A threonine on a target helix stood out in the binding site, where it formed hydrogen bonds with both a tryptophan and a glutamine of the starting binder. The target was a trafficking protein particle complex subunit from Saccharomycetales, and the binder was an 82-residue, three-helix miniprotein.

Target sequence: MGVKSIYILNKAGGLIFQRDFGDSLSKLDSNDYLVIAGTLHSVHAITTRISPVAGSSGLTVMETPSFSLHIFQSQTGIKFMILTDRQQYGIDSIASRIHHLYSDYVMKNPFYTLEMPIRCEKFDRYLGAYISTVA

Starting binder: SEELKRDADENLDFWKRQVERYGPTSEVLRIQIRIIEREKREAEKYAHHPDADEVIKFTEDMLEYAREMLRKAEEEEARAAN

Backbone model:
Amino acid sequence: MGVKSIYILNKAGGLIFQRDFGDSLSKLDSNDYLVIAGTLHSVHAITTRISPVAGSSGLTVMETPSFSLHIFQSQTGIKFMILTDRQQYGIDSIASRIHHLYSDYVMKNPFYTLEMPIRCEKFDRYLGAYISTVA
Amino acid sequence: SEELKRDADENLDFWKRQVERYGPTSEVLRIQIRIIEREKREAEKYAHHPDADEVIKFTEDMLEYAREMLRKAEEEEARAAN
Repeated sequence: MGVKSIYILNKAGGLIFQRDFGDSLSKLDSNDYLVIAGTLHSVHAITTRISPVAGSSGLTVMETPSFSLHIFQSQTGIKFMILTDRQQYGIDSIASRIHHLYSDYVMKNPFYTLEMPIRCEKFDRYLGAYISTVA
Repeated sequence: SEELKRDADENLDFWKRQVERYGPTSEVLRIQIRIIEREKREAEKYAHHPDADEVIKFTEDMLEYAREMLRKAEEEEARAAN
């Protein structure tokens, strides 16, 4: 069990963070994840004209034969893609913690420019420490 | 509105070109379809919005294309497997 990968995308659909935490159970490569992220970006670019940011609607769960993919969007339009083993327990808490770490160590960093790649050592270190504790 | 129609058409064309360039497998296309279906369902909650018909049509156009690409990917994969 565990979190296998995390992808964070900006409002424009650009990949601003990617990290793998173990061997993937899927045969998907990074281009596949970019196409998936691009699809989410494209649909949201239009649907947000009539609906609020998806973050208030909660976490989306999609099961595949090899893994579970969880997607949520913050109120600022930042998208989080979390790849886990199938039937990962406590995913709501995991997503909340990841969002909290992003908020504390990325958004509150006075040297971080929103929409740009995340290059924050504290974020990366605390994220890794947290994910290592996920059963 | 006419601005929304233009934005939707341009977004759809760009996205179709991305899909064609990357050539996703049937597994990836199924994930893409599930994303679009979920977002269409969310958009339908706002069906009384003046722009809702155009937004929902956009999601339906994406689904139509993705489902066609899925059929093509499944055919290619079946040939490769013999």

All structures and binding effects were computed, not measured. That threonine, Thr39, belonged to a helical stretch of the target that also presented Ile36, Leu40, Val43, Ile46 and Ile50, beside a strand carrying Thr60 and Met62. A script introduced mutations into the best binder so far, termed the template, which was replaced only when a mutant was predicted to bind better.

## Trp15Thr + Val55Trp

According to the prediction, the Trp15Thr + Val55Trp mutant bound far worse than the template. In binder helix 1, Trp15 had rested on target Thr39 and Ser42, hydrogen-bonding to the former, while Val55 in helix 3 had met target Ile46, Thr47 and Ile50. The mutant could not be placed reliably on the target. Crowding at position 55 or lost packing at position 15 may have been responsible.

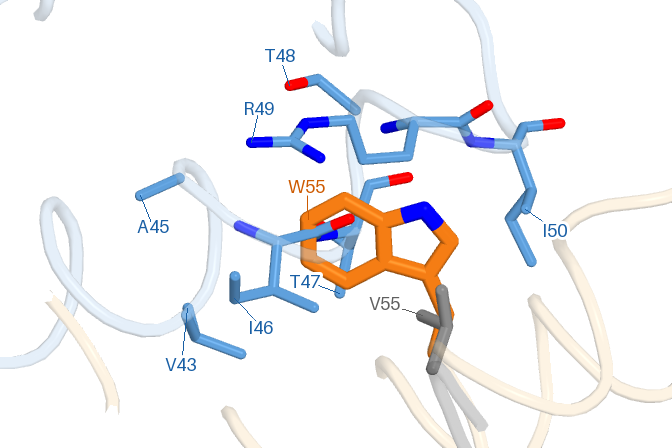
Val55Trp, with the mutant overlaid on the template's pose, showing the old side chain in gray, the new one in orange and target residues including Ile46, Thr47 and Ile50 in blue. Dashes in these pictures mark polar contacts in a single prediction; a bond that most other predictions lack is treated as absent in the text.

## Ala8Met + Tyr46Ile

No effect on affinity was expected from Ala8Met + Tyr46Ile, and the template was kept. In helix 1, Met8 touched target Ile46 just as alanine had. In helix 2, Tyr46 had lain against target Ile50 and Ser51, whereas isoleucine reached only Ser51. Binder Asn11 and Phe58 also lost contact with target Ser42. These losses were apparently minor or offset by the methionine.

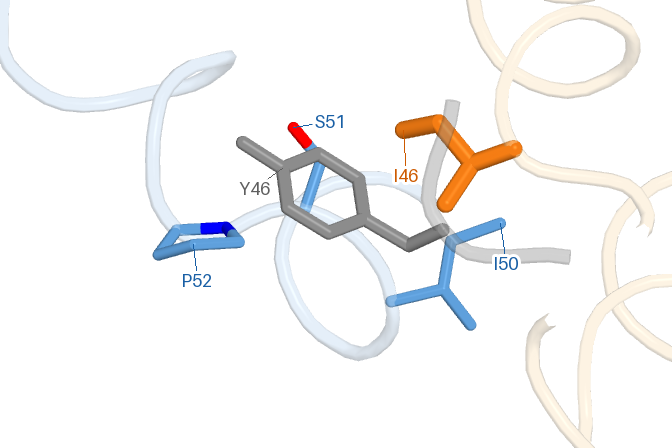
Tyr46Ile beside target Ile50, Ser51 and Pro52.

## Glu20Leu + Arg34Gln

For Glu20Leu + Arg34Gln, the computed call was better binding, and this mutant became the template. Position 20 in helix 1 had no persistent target contact before or after. In helix 2, Arg34 had only grazed target Met62 and Glu63, but Gln34 packed against Met62 and hydrogen-bonded to the Glu63 backbone. Binder Ile31 gained contact with target Phe67, and binder Arg38 with target Met62. The shorter, neutral amide plausibly suited the strand's backbone and let the helix settle, although the two mutations were not tested separately.

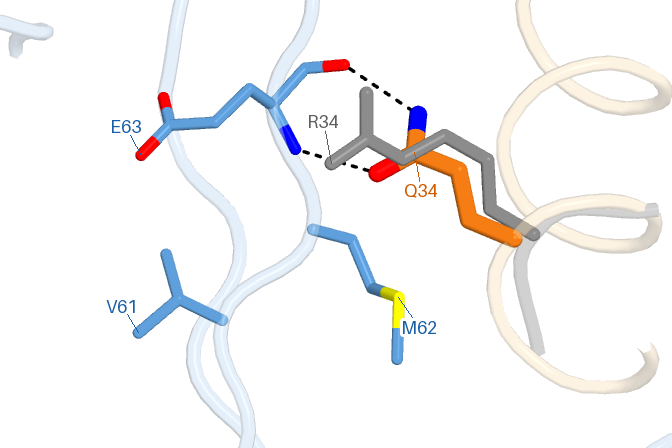
Arg34Gln beside target Val61, Met62 and Glu63.

## Trp15Phe

In the model, Trp15Phe seemed to help binding, and it was carried forward. Phe15 still lay against target Thr39 but gave up tryptophan's hydrogen bond to it and the contact with target Ser42. Elsewhere on helix 1, Phe14 gained target Gly38 and His41, and Tyr22 gained target Leu34. The smaller ring may have let the helix seat more closely, outweighing the lost bond.

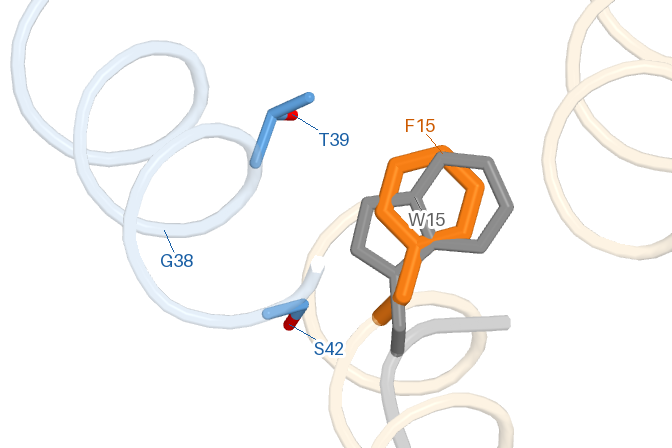
Trp15Phe with target Gly38, Thr39 and Ser42.

## Glu27Tyr

The Glu27Tyr mutant was predicted to bind far worse than the template. Glu27, early in helix 2, had touched target Thr64 and Phe67. Tyrosine kept Phe67, hydrogen-bonded to Thr64 and reached target Lys27 and Leu28. Meanwhile, binder Ile31 gained target Leu28 but lost target Met62. The bulky ring may have disturbed this neighboring packing, but the contacts did not readily explain so large a penalty.

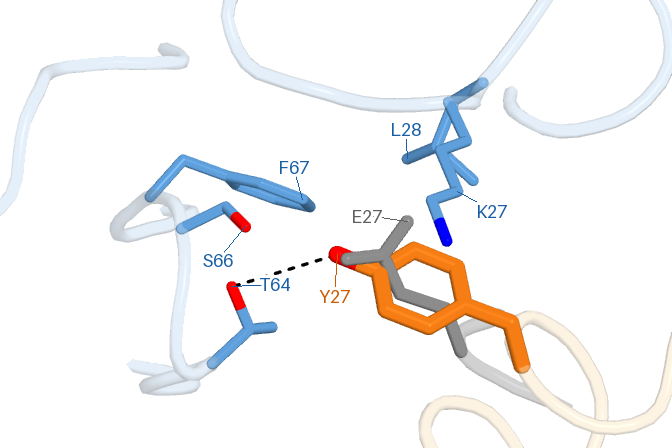
Glu27Tyr among target Lys27, Leu28, Thr64 and Phe67.

## Asn11Ala + Ile35Ala

The computed effect of Asn11Ala + Ile35Ala on affinity was detrimental. In helix 1, Ala11 kept asparagine's contact with target Ile46 but not with Ser42. In helix 2, Ile35 had spanned target Thr39, Leu40 and Met62, of which alanine reached only Met62. Binder Phe14 also lost target Gly38. Shortening position 35 probably left a hydrophobic space between the target's helix and strand underfilled, though either mutation could have contributed.

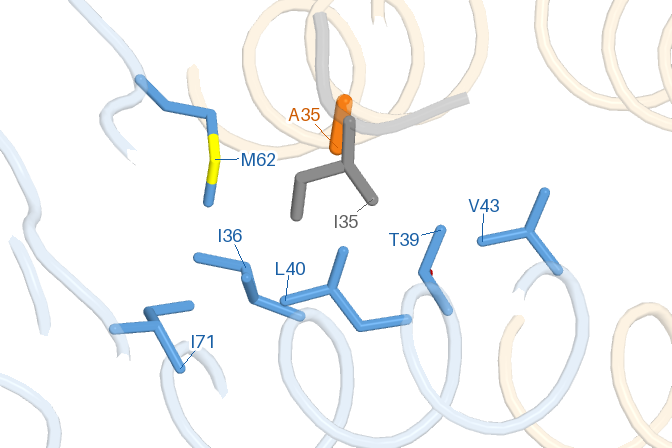
Ile35Ala facing target Thr39, Leu40 and Met62.

## Ile35Tyr

For Ile35Tyr, the prediction was weaker binding. Tyrosine retained target Leu40 and Met62 and exchanged Thr39 for Val43 and Thr60. New hydrogen bonds involving backbone atoms joined binder Asn11 to target Ser42 and binder His49 to target Arg49, but binder Glu39 lost both its packing and its hydrogen bond with target His44. The long, polar-tipped ring apparently fitted only at a neighbor's expense.

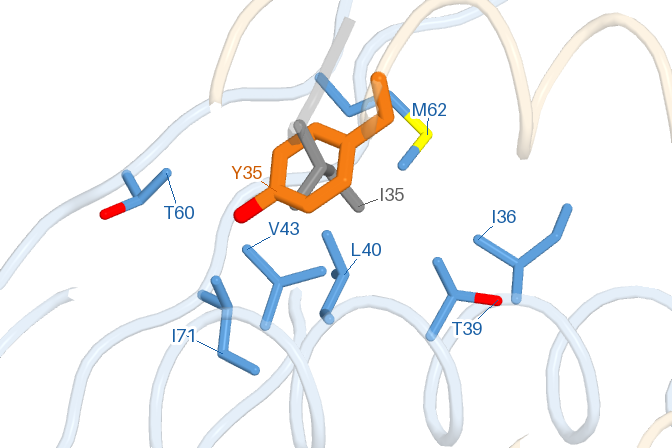
Ile35Tyr among target Leu40, Val43, Thr60 and Met62.

## Ala43Trp

Ala43Trp seemed to hurt modelled binding. Ala43 in helix 2 had scarcely reached target Ile50, whereas tryptophan lay against Thr47 and Ile50 and hydrogen-bonded to the Thr47 backbone. Binder Glu39 also gained a hydrogen bond to target Thr47, and binder Asp7 gained packing with target Arg49. However, binder Tyr46 lost target Ile50 and Ser51, suggesting that the indole competed for a surface that was already covered.

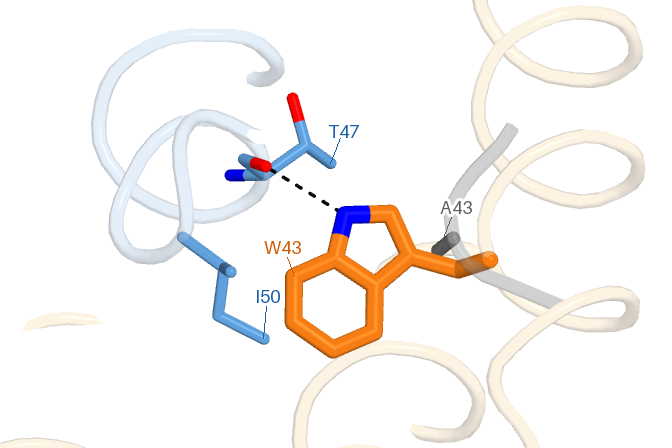
Ala43Trp beside target Thr47 and Ile50.

## Glu27Gln + Gln32Asp

According to the prediction, Glu27Gln + Gln32Asp bound about as well as the template, which was retained. Gln27 kept target Phe67 but not Thr64. Further along helix 2, Asp32 preserved glutamine's packing and hydrogen bond with target Thr39 while losing Val35. Binder Val28 picked up target Val35, and binder Ile35 lost target Thr39. A shorter polar side chain appeared sufficient at position 32, perhaps because it still reached the threonine hydroxyl.

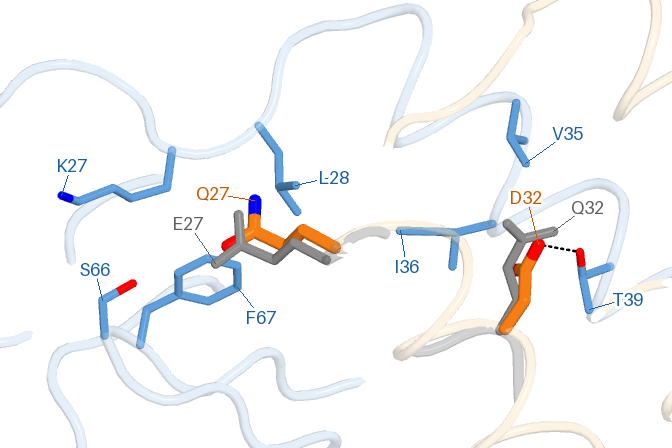
Glu27Gln + Gln32Asp with target Val35, Thr39 and Phe67.

## Leu4Phe + Glu27Met

The expected effect of Leu4Phe + Glu27Met on affinity was negligible, and neither mutation was adopted. In helix 1, Phe4 contacted target Ile46 and Arg49 as leucine had, so the ring added no partner. Met27 kept target Phe67 and lost Thr64. Together with the glutamine and tyrosine results, this suggested that position 27 needed no charge but suited a slender, flexible side chain.

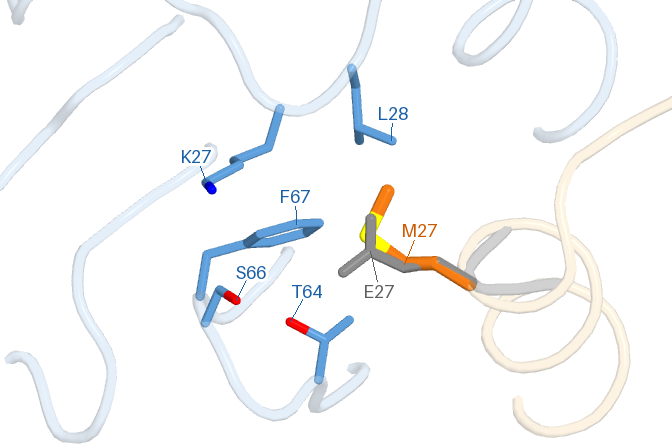
Glu27Met near target Leu28, Thr64 and Phe67.

## Gln34Tyr

For Gln34Tyr, the computed call was much weaker binding. Tyrosine still rested on target Met62, but the hydrogen bond to the Glu63 backbone disappeared. Binder Glu27 also lost target Phe67, and binder Ile35 lost target Thr39. Since neither arginine nor tyrosine made this backbone bond, glutamine's reach and amide geometry were probably what mattered.

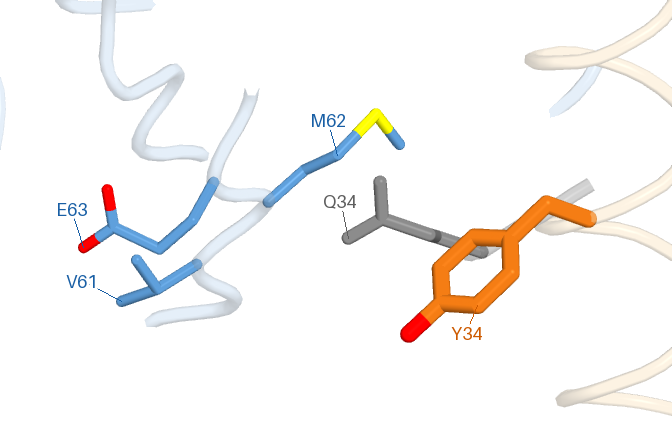
Gln34Tyr alongside target Val61, Met62 and Glu63.

## Arg38Ser

In the model, Arg38Ser appeared to weaken binding. Arg38 in helix 2 had lain across target Thr60 and Met62, whereas serine only brushed Val61 and Met62. Binder Phe14 lost target His41, and binder Glu27 lost target Phe67. Serine was probably too short to cover the strand as arginine's long aliphatic stem could.

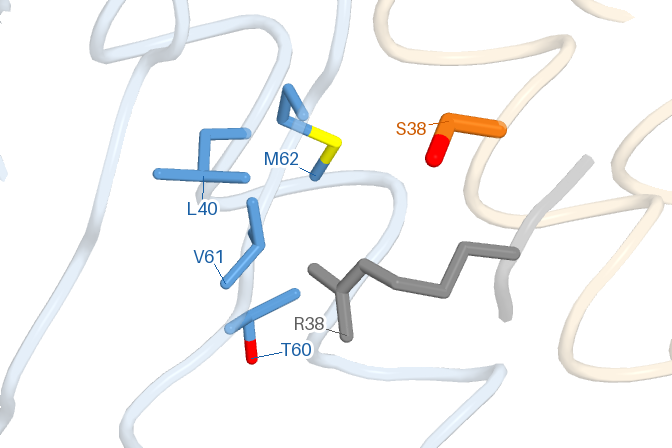
Arg38Ser opposite target Thr60, Val61 and Met62.

## Arg38Lys

The Arg38Lys mutant was predicted to bind much like the template, so arginine stayed. Lysine maintained the contact with target Thr60, though not with Met62. Set against serine, this suggested that a long side chain reaching Thr60 was enough. Length and positive charge were not tested separately.

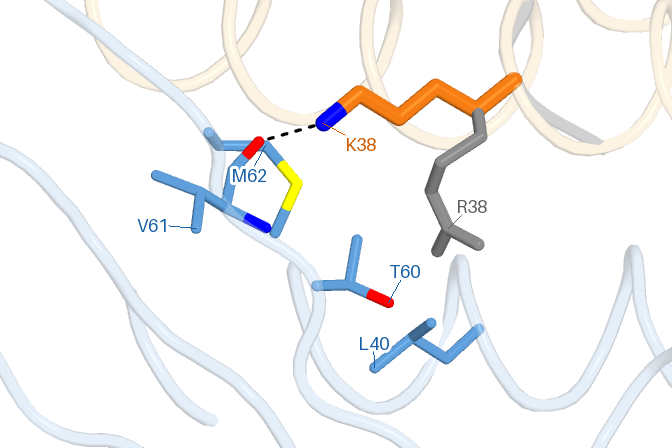
Arg38Lys with target Leu40, Thr60, Val61 and Met62.

## Glu39Leu

The predicted effect of Glu39Leu on affinity was unfavorable. Glu39 in helix 2 had packed against target Val43 and His44 and hydrogen-bonded to the histidine. Leucine preserved the packing but could not form the bond. Binder Ile36 gained target Val43, while binder Phe14 and Glu27 lost target His41 and Phe67, respectively. As with Ile35Tyr, the result pointed to the value of a polar partner for target His44.

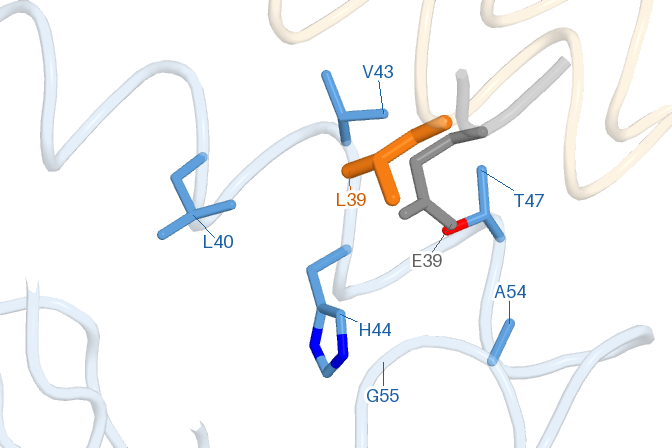
Glu39Leu facing target Val43, His44 and Thr47.

## Ala8Ile + Ile35Ser

For Ala8Ile + Ile35Ser, the prediction was far worse binding. Ile8 packed against target Ile46, which alanine only skimmed in this template. Ser35, however, hardly reached target Leu40 and Met62 and no longer met Thr39. Binder Leu4, Phe14 and Glu27 lost contacts, while binder Arg21 and Gln32 gained others. A small polar group in a hydrophobic space was the likelier cause, consistent with the mutant containing Ile35Ala, but Ala8Ile could not be excluded.

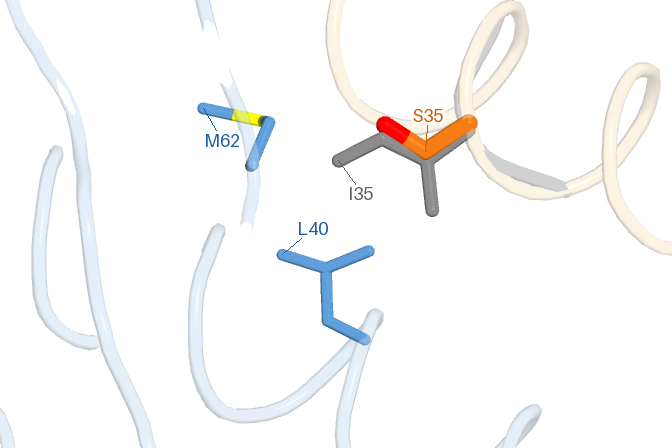
Ile35Ser beside target Leu40 and Met62, with the template overlaid on the mutant's pose.

## Phe15Met + Ile31Lys

Phe15Met + Ile31Lys seemed to hurt modelled binding severely. Ile31 in helix 2 had nestled among target Ile36, Met62, Thr64, Phe67 and Leu69, whereas lysine made only glancing contact with Ile36. Met15 merely grazed target Thr39 and Ser42, where phenylalanine had packed against Thr39. The binder shifted, and its Gln34 lost both target Met62 and the Glu63 backbone bond. The cost of burying a charge in a hydrophobic pocket was a plausible explanation, although removal of the ring at position 15 may have contributed.

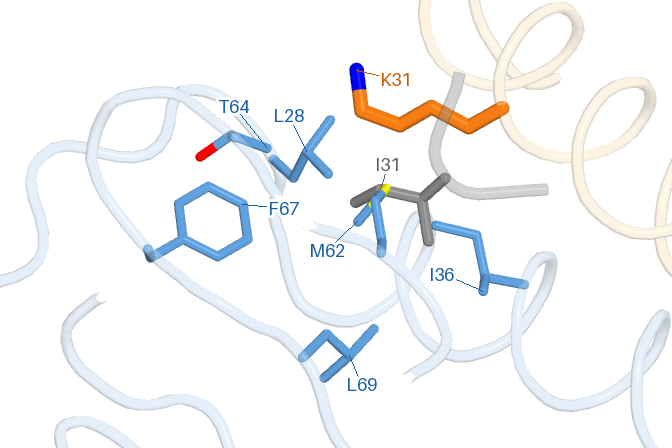
Ile31Lys with target Ile36, Met62, Thr64, Phe67 and Leu69.

## Asn11Pro + Phe14Tyr

According to the prediction, Asn11Pro + Phe14Tyr bound about the same as the template, and it was not carried forward. Pro11 kept asparagine's contacts with target Ser42 and Ile46 and added Ala45. Tyr14 lay on target Gly38 and His41 as phenylalanine had. Binder Leu4 lost target Ile46 and Arg49, possibly because proline perturbed the start of helix 1, but no net cost was evident.

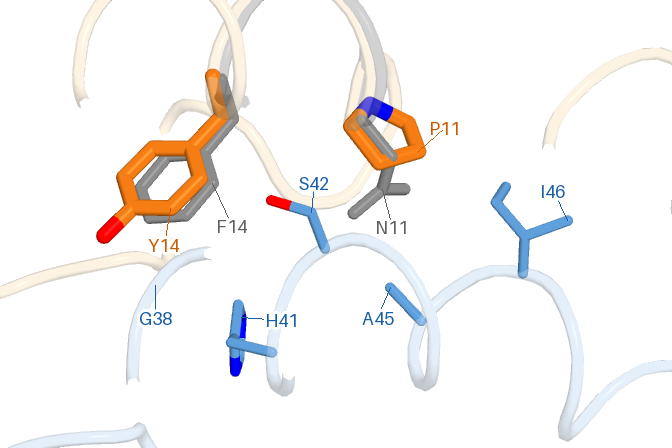
Asn11Pro + Phe14Tyr along target Gly38, His41, Ser42, Ala45 and Ile46.

## Final design and target preferences

The best design combined Trp15Phe + Glu20Leu + Arg34Gln. It was predicted to bind far better than the starting binder, and its interface was modelled with confidence.

Final binder: SEELKRDADENLDFFKRQVLRYGPTSEVLRIQIQIIEREKREAEKYAHHPDADEVIKFTEDMLEYAREMLRKAEEEEARAAN

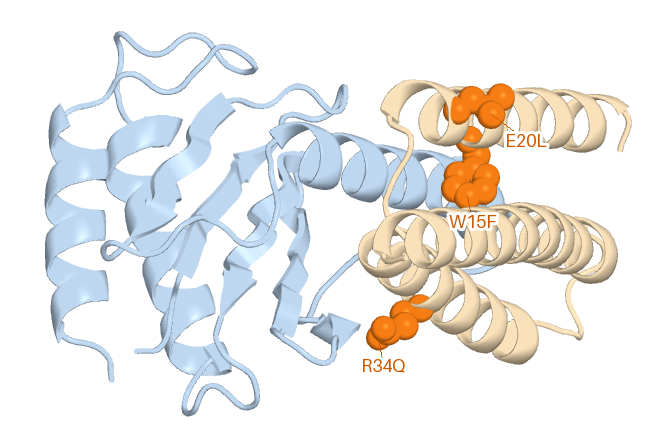
The final complex, with the target in pale blue, the binder in pale orange and the side chains changed from the start as orange spheres.

The predictions favored an interface carried largely by binder helix 2. Its core was isoleucine at positions 31 and 35, matched to the hydrophobic surface around target Ile36, Leu40, Met62 and Phe67. Around this core, they favored glutamine at binder position 34 for the target Glu63 backbone, arginine or lysine at 38 for target Thr60, and glutamate at 39 for target His44. Target Thr39 was served by a hydrogen-bonding glutamine or aspartate at binder position 32 and by phenylalanine, in preference to tryptophan, at 15. An aromatic ring at binder position 14 and valine at 55 extended the packing along the target helix.

The predictions argued against bulky aromatics at binder positions 27, 34, 35 and 43, a short side chain at 38 and a nonpolar one at 39. On the less direct evidence of double mutants, they also disfavored lysine at 31, small residues at 35, threonine or methionine at 15 and tryptophan at 55. Overall, predicted binding benefited more from side chains that fitted the available space and preserved their neighbors' interactions than from larger ones that reached additional target residues.